Q: An isoleucine on a target helix lies in the middle of this binding site, next to a β-strand. The target is the UPF0102 protein Q428_03345 from Clostridia: MLSRNEVGKFGEKLACDFLIKNGYTILERNFRTRHGEIDIIAKDSDFIAFVEVKTRRSIKFGHPREAVDYFKQTKIKNIAIVYLSRAKLKNLNLRFDVVDIILDNDDKTKSITIIKNAF

The starting design is a 75-residue minibinder: EELEDLTLKIVAYEPLDDDDDDDDEEVLALGELYDKNGKLLQTMVATVRRNKKTGKFTNIGSFKKFFEKNLKKLR

Structure prediction before any mutation:
Amino acid sequence: MLSRNEVGKFGEKLACDFLIKNGYTILERNFRTRHGEIDIIAKDSDFIAFVEVKTRRSIKFGHPREAVDYFKQTKIKNIAIVYLSRAKLKNLNLRFDVVDIILDNDDKTKSITIIKNAF
Amino acid sequence: EELEDLTLKIVAYEPLDDDDDDDDEEVLALGELYDKNGKLLQTMVATVRRNKKTGKFTNIGSFKKFFEKNLKKLR
């Protein structure tokens, strides 16, 4: 069974691989500012997509997954504008996506879902 | 801030250049465009101006111009 840190790193790798299979081009991983971190920045068609990866284990009595809360959404948007400024990117369509990953008890992938325009 | 038939909400910005002699600054702004019913139509980034004293954004025509360009492209 993977540790908490190992699950996070595993989930991010799964997300990148799945995004690539689905036509995304990965631009940046783990982009950090004083406001926090964006897990994945990618291009999908005419959009720059800022992607939050959510990884959890399936449990017998699990609760419904929680959406990205408003405070986290605000932080991601503030990090995104820093990235765009540093990359000198302007006049672009943006998207905020979520990749939701559910692992089984053996840490095998049970599902991966891309939620476009999650927020 | 409003554009004709649309509502623009600027939710984040980053200064581009700092002219210390000017009360206005050029910023890169993350804008959310909504229809009159509150439906998010598109999230975009464009250059606008910001008044340093009031925090008010001006020259927001960049978002309208870009949104109109996107509509034409989709057709």
């Amino acid at each position: 069974m993977l540790s908490r840190n190992e699950v996070g790193k595993f989930g991010e790798k799964l997300a990148c691989d799945f995004l690539i299979k689905n036509g995304y081009t990965i631009l940046e991983r783990n982009f950090r500012t004083r406001h926090g971190e964006i897990d994945i920045i990618a291009k999908d068609s005419d959009f720059i997509a800022f992607v939050e990866v959510k990884t959890r284990r399936s449990i017998k009595f699990g609760h419904p997954r929680e959406a990205v809360d408003y405070f986290k959404q605000t932080k991601i948007k503030n990090i995104a504008i820093v990235y765009l400024s540093r990359a000198k990117l302007k006049n672009l369509n943006l998207r905020f996506d979520v990749v939701d990953i559910i692992l089984d008890n053996d840490d095998k992938t049970k599902s991966i879902t891309i939620i476009k325009n999650a927020f | 801030e409003e554009l004709e038939d649309l509502t623009l909400k600027i939710v984040a910005y980053e200064p581009l250049d700092d002219d210390d002699d000017d009360d206005d600054e050029e910023v890169l702004a993350l804008g959310e465009l909504y229809d009159k019913n509150g439906k998010l139509l598109q999230t975009m980034v464009a250059t606008v101006r910001r008044n340093k004293k009031t925090g008010k954004f001006t020259n927001i025509g960049s978002f309208k111009k870009f949104f109109e360009k996107n509509l034409k492209k989709l057709r």

How do the two meet?

A: The structures are predictions, and every effect on binding comes from a computed assessment of the interface, not from an experiment. Any residue numbered above 75 is the target's, and mutations are always in the binder.

That isoleucine is Ile81, on a helix with Lys77, Leu84 and Ser85. The binder's first two strands lie against this helix, while its third pairs backbone to backbone with the target strand running from Asn91 to Leu94. The binder's own helix also reaches Asn93. Each step is compared with the template, the best design so far.

Q: The first step is V45I, on the binder's third strand. What happens?

A: It is computed to be strongly unfavorable. Val45 nestles among Leu84, Lys90, Leu92 and Leu94, and its backbone hydrogen-bonds to Asn91 and Leu92. Isoleucine loses those bonds and the Leu92 contact, and the binder's Gln42 lets go of Asn93. One extra methylene seems enough to pry the paired strands apart.

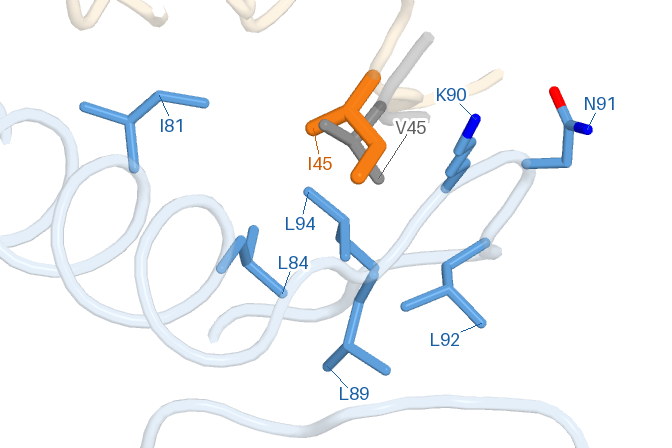
V45I near the target's Leu84, Lys90, Asn91, Leu92 and Leu94, with the old side chain gray, the new one orange and target residues blue. Each close-up shows one of several predicted models, with close polar atoms joined by dashes; the text follows the consensus of the predictions, so the two can differ.

Q: What about L30V, on the second strand?

A: That is computed to be neutral, so the template stays. Leu30 reaches Lys77, Leu94 and Phe96. The shorter valine keeps Leu94 and picks up Ile81, while the binder's Met44 gains Leu92 and a few contacts elsewhere lapse. The gains and losses may simply balance.

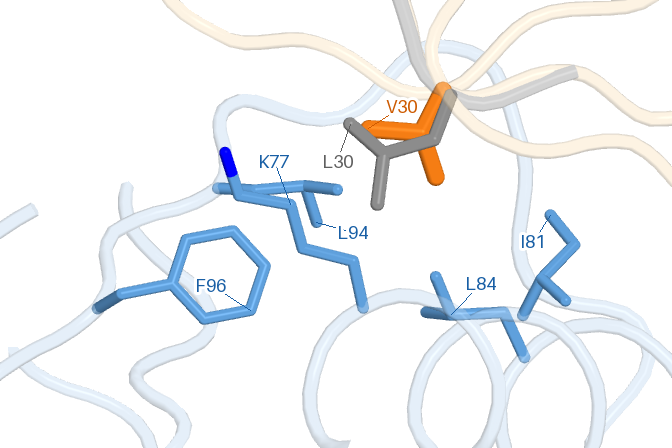
L30V with the target's Lys77, Ile81, Leu94 and Phe96.

Q: And Q42S, on the third strand?

A: No real change is computed. Gln42 lies against Asn93 and hydrogen-bonds to it, whereas serine only grazes it. That bond apparently adds little, as is common when water can serve either partner equally well.

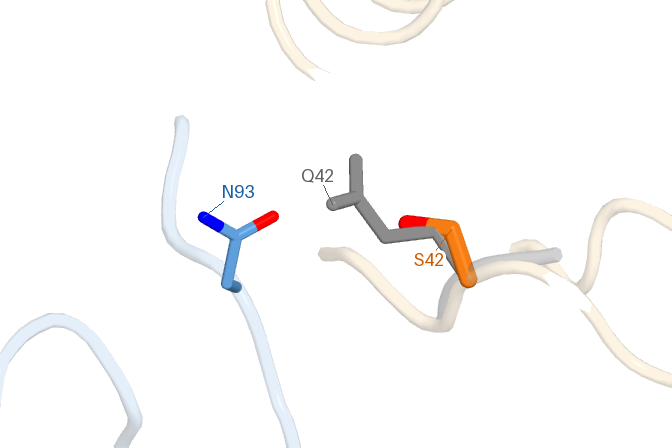
Q42S beside the target's Asn93.

Q: What does L28R do on the second strand?

A: The mutation is computed to be highly unfavorable. Leu28 covers Ile81, Leu84, Ser85 and Lys90. Arginine keeps Ile81 and Lys90 and bonds to the backbone of Leu89, but gives up Leu84 and Ser85. The new bond probably cannot repay the lost nonpolar packing, and a positive charge beside Lys90 may add to the cost.

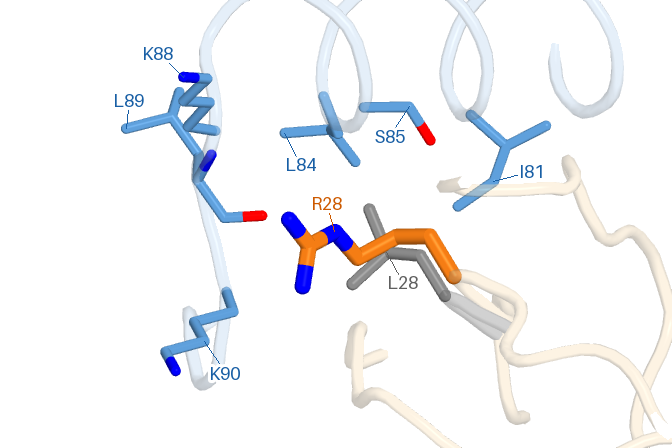
L28R among the target's Ile81, Leu84, Ser85, Leu89 and Lys90.

Q: How does L30A fare?

A: It is computed to make little difference. Alanine gives up leucine's contacts with Lys77 and Phe96 and only brushes Ile81 and Leu94, while the binder's Met44 again meets Leu92. Together with the valine result, this suggests that leucine's bulk contributes little here.

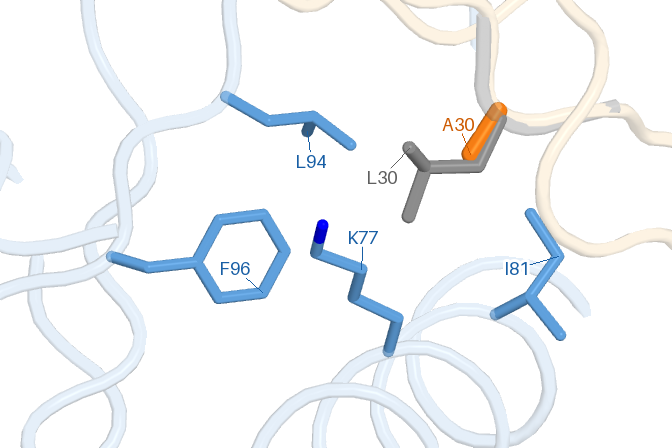
L30A with the target's Lys77, Ile81, Leu94 and Phe96.

Q: Next comes Q42N+F66K, reaching into the binder's helix. What is the result?

A: The pair is computed to be neutral. Asn42 loses glutamine's bond to Asn93. Phe66 lies across Asn91, Leu92 and Asn93, and lysine replaces that cover with a hydrogen bond to Asn91. The binder's Met44 gains Leu92 and its Leu74 gains the target's Phe47, which may offset the losses.

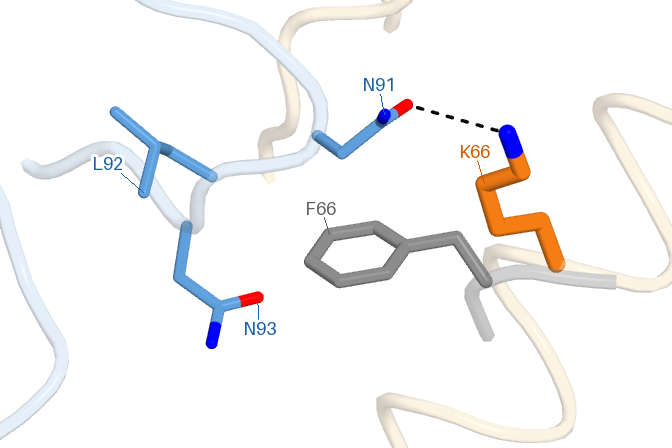
F66K near the target's Asn91, Leu92 and Asn93.

Q: And A46Y, on the third strand?

A: Its computed effect is negligible. The binder's Ala46 hardly reaches Asn91, while tyrosine rests against it. There is evidently room for a ring, but covering a polar side chain probably earns little.

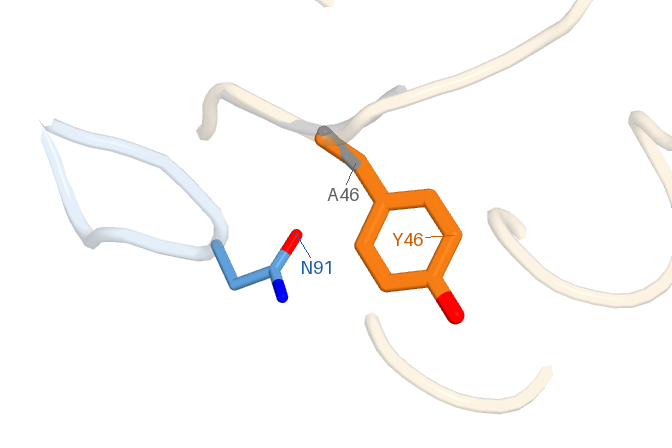
A46Y beside the target's Asn91.

Q: What happens with L28I+V45L?

A: Together they are computed to be very unfavorable, and the binder can no longer be placed reliably. The original residues both contact Leu84 and Lys90. Their replacements are still hydrophobic but branch differently, so shape seems to matter here, although the blame cannot be divided between them.

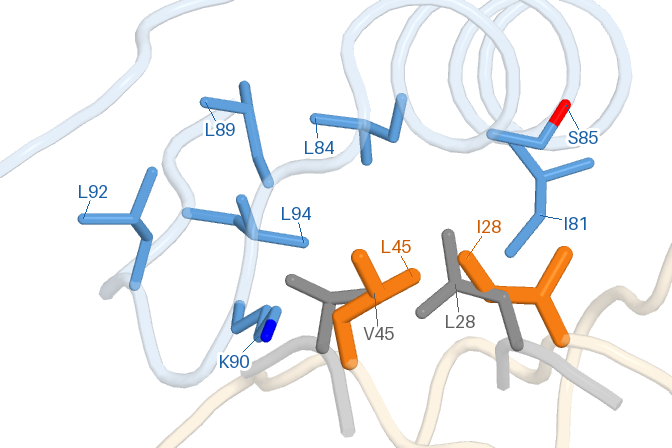
L28I+V45L with the target's Ile81, Leu84, Lys90, Leu92 and Leu94.

Q: What of A29P, on the second strand?

A: This is computed to be strongly unfavorable, and the binding position becomes uncertain. Ala29 only skims Ile81, so a lost contact is an unlikely cause. Proline lacks a backbone NH and fits poorly within a sheet, so it may distort the strand carrying the binder's Leu28 and Leu30.

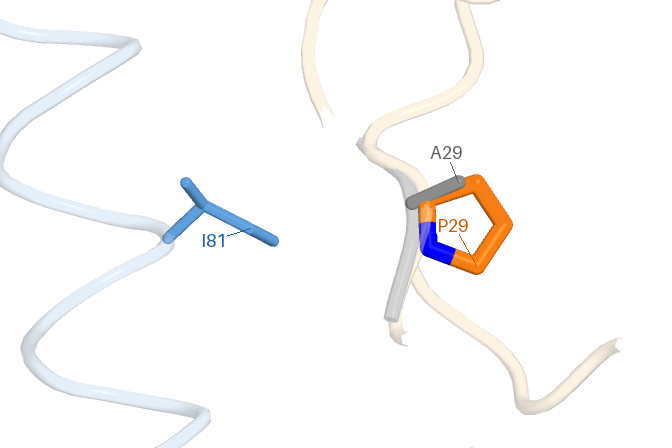
A29P near the target's Ile81.

Q: How does A46V+F66W turn out?

A: The computed effect is sharply unfavorable. Valine, like the alanine before it, is only marginally in touch with Asn91. Tryptophan keeps Asn91 but loses phenylalanine's contacts with Leu92 and Asn93. The larger ring may fit badly, but neither mutation is tested alone.

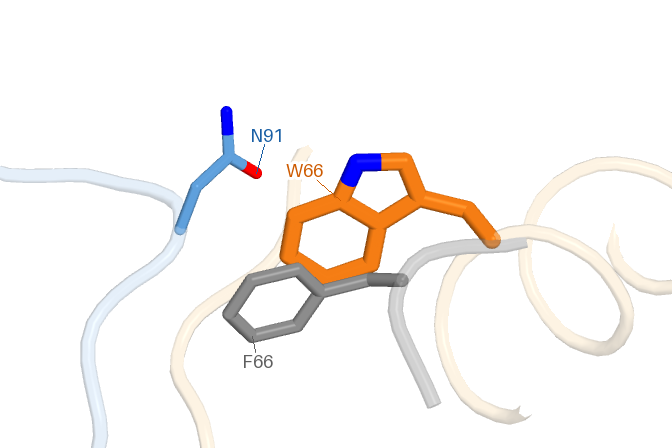
F66W near the target's Asn91, with the old binder laid onto the new pose.

Q: And A12Y+L28H, on the first and second strands?

A: That combination is computed to be heavily unfavorable, with no dependable model of the complex. In the template, Ala12 sits against Asn78 and Ile81, and Leu28 also covers Ile81. Tyrosine could crowd the target helix, and histidine brings polarity to a nonpolar patch. Either or both could be responsible.

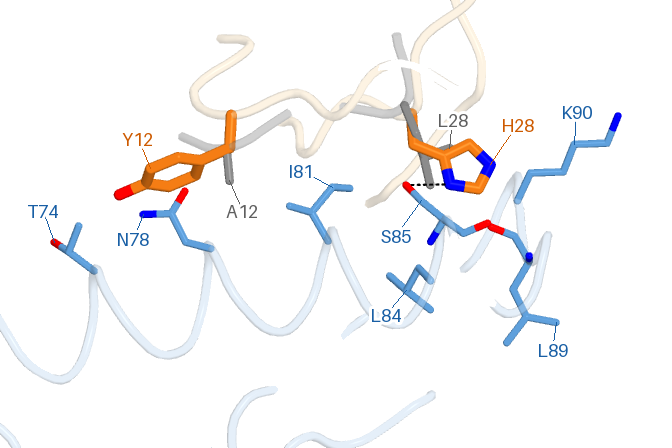
A12Y+L28H with the target's Asn78, Ile81, Leu84, Ser85 and Lys90.

Q: What does E32W do, further along the second strand?

A: It is computed to be strongly unfavorable, and the prediction settles on no trustworthy arrangement. Glu32 forms a salt bridge with Lys77. Tryptophan removes the negative charge and adds a large ring, so the cause could be the lost pairing, crowding, or both.

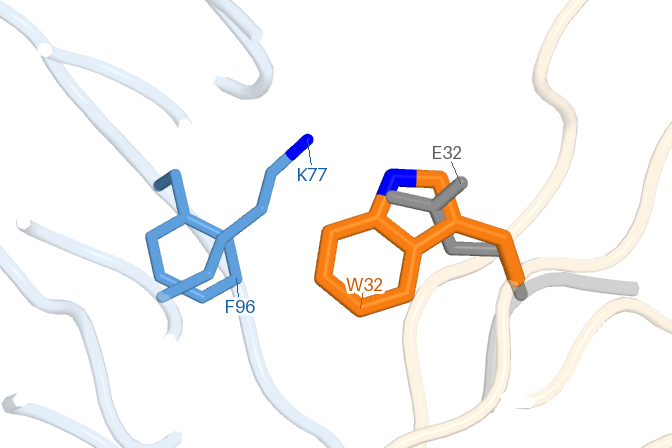
E32W near the target's Lys77 and Phe96.

Q: What about D22S+L30I, in a loop and the second strand?

A: The pair is computed to be favorable and becomes the template. Neither aspartate nor serine at position 22 has a lasting contact with the target. Ile30 trades leucine's Lys77 and Phe96 for Ile81 and Leu84 and keeps Leu94, while the binder's Ala12 shifts from Asn78 to Lys77.

Isoleucine may bridge the target's helix and strand better, since it reaches Leu84, which leucine, valine and alanine do not. The loop mutation could also contribute, however, and this step does not separate them.

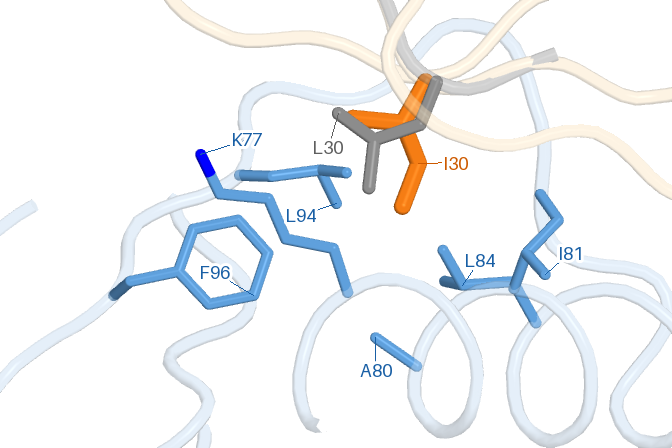
L30I with the target's Lys77, Ala80, Ile81, Leu84, Leu94 and Phe96.

Q: And K72R, in the binder's helix?

A: It is computed to be neutral. Neither side chain engages the target consistently, and the charge is conserved, so the interface has little reason to change.

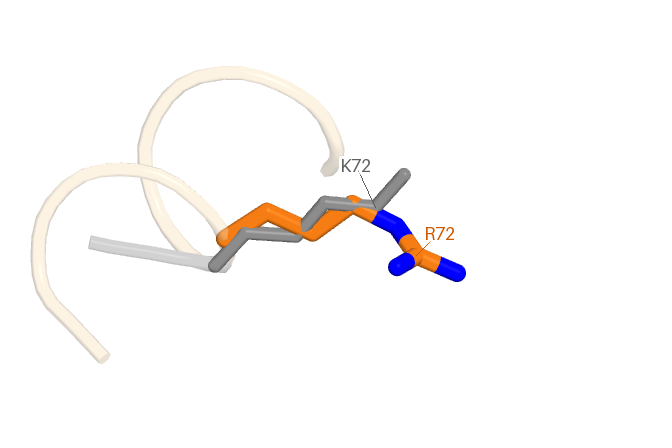
K72R, with no target residue close enough to be drawn.

Q: What comes of Q42L?

A: This mutation is computed to be favorable, and it joins D22S and L30I in the template. Gln42's hydrogen bond to Asn93 disappears, leucine makes only glancing contact there, and the binder's Ala12 loses Lys77. The contacts do not explain the gain. Serine also drops the bond, without benefit on the earlier template, so leucine itself may help, perhaps by steadying the binder's strand.

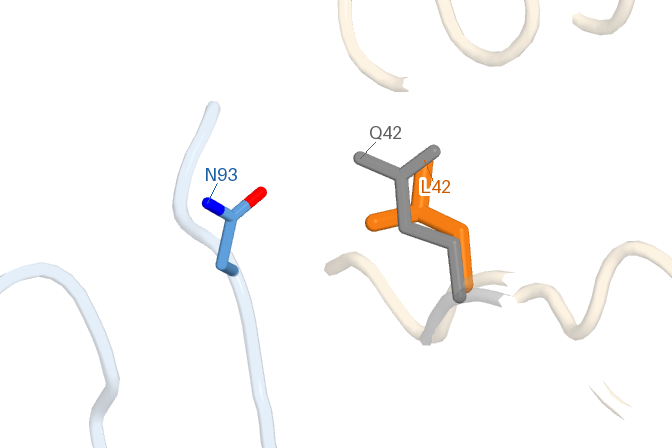
Q42L beside the target's Asn93.

Q: How does N70S fare, in the binder's helix?

A: It is computed to be unfavorable. Asn70 bonds to Asn93 in the starting design but has no persistent target contact in the current template. Serine restores a hydrogen bond to Asn93, yet the design does worse, for reasons the contacts leave open.

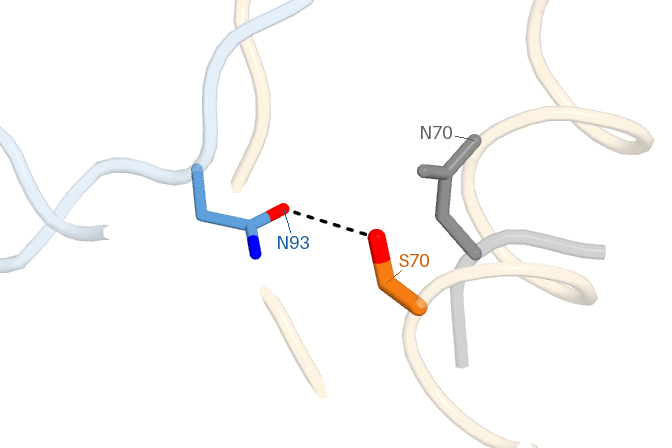
N70S near the target's Asn93.

Q: And M44R, on the third strand?

A: The computed effect is unfavorable. Met44 now lies against Asn91 and Leu92. Arginine keeps both, extends to Asn93, and hydrogen-bonds to it and to the backbone of Asn91. The binder's Leu42 also closes in on Asn93. Stripping water from a charged group may cost more than these additions return.

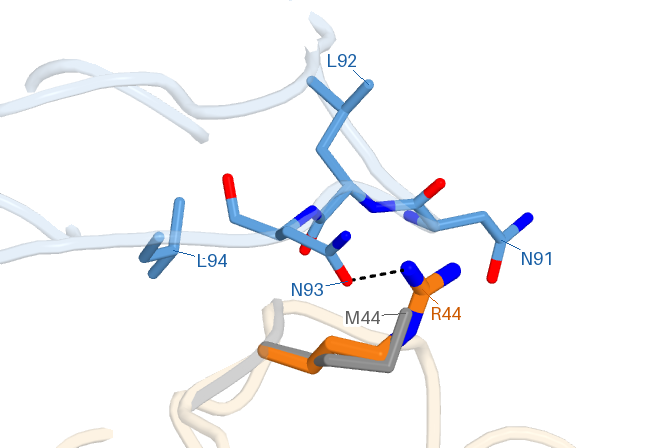
M44R with the target's Asn91, Leu92, Asn93 and Leu94.

Q: What does Y13A do on the first strand?

A: It is computed to leave things much as they are. Tyrosine and alanine both have only slight contact with Ile81, so the ring appears to add little to the interface.

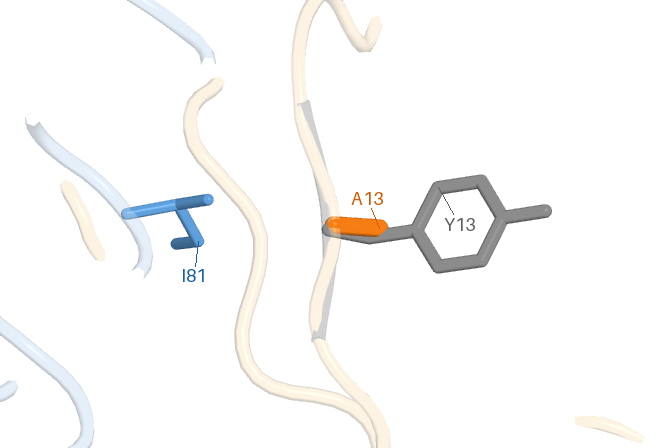
Y13A near the target's Ile81.

Q: What about A46T+L74V, on the third strand and at the end of the helix?

A: The two together are computed to be unfavorable. Thr46 gains a hydrogen bond to Asn91, which alanine scarcely reaches. Leu74 rests on the target's Phe47, whereas the shorter valine only grazes that ring and Asn93. Lost hydrophobic contact is a plausible cause, though threonine's part is not isolated.

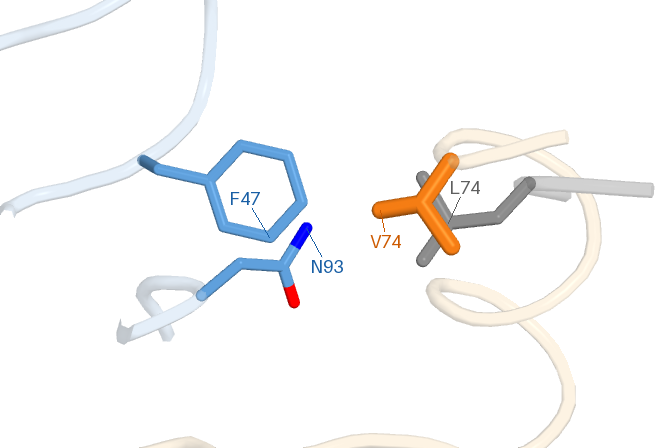
L74V near the target's Phe47 and Asn93.

Q: Which design comes out best overall?

A: The one carrying D22S+L30I+Q42L. Against the start, it is computed to be strongly favorable, and its interface is predicted with confidence. Its sequence is: EELEDLTLKIVAYEPLDDDDDSDDEEVLAIGELYDKNGKLLLTMVATVRRNKKTGKFTNIGSFKKFFEKNLKKLR

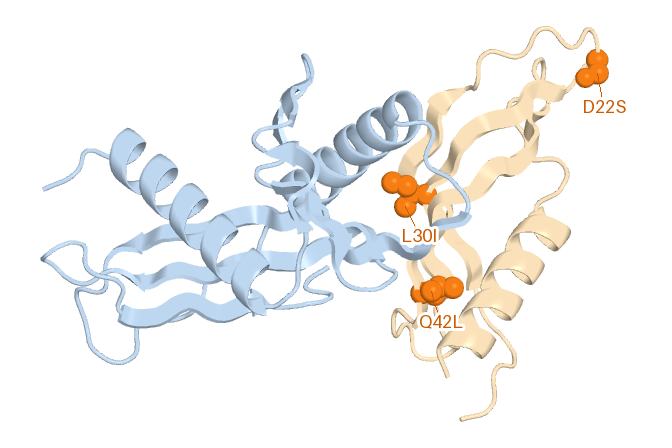
The whole final complex, with the target pale blue, the binder pale orange and side chains that differ from the start as orange spheres.

Q: So what does this target want from a binder?

A: The predictions favor a hydrophobic face over Ile81, Leu84 and Leu94, held in register by strand pairing. The binder's Thr43 and Val45 supply the backbone bonds, and position 45 prefers valine even to isoleucine. Leucine suits position 28, covering Ile81, Leu84, Ser85 and Lys90. Position 30 tolerates smaller nonpolar residues, but the best design has isoleucine there, touching Ala80, Ile81, Leu84 and Leu94. Glutamate at 32 provides a partner for Lys77.

Around that core, the predictions favor leucine at 42, methionine over arginine at 44, and asparagine over serine at 70. More tentatively, since the evidence comes from paired mutations, they support a small residue at 12 and leucine at 74 against the target's Phe47.

They argue against proline in the second strand, arginine at 28, tryptophan at 32, and reshaping the side chains at 28 and 45. They also give no reason to chase hydrogen bonds to Asn91 and Asn93, since no step that adds one is computed to be favorable.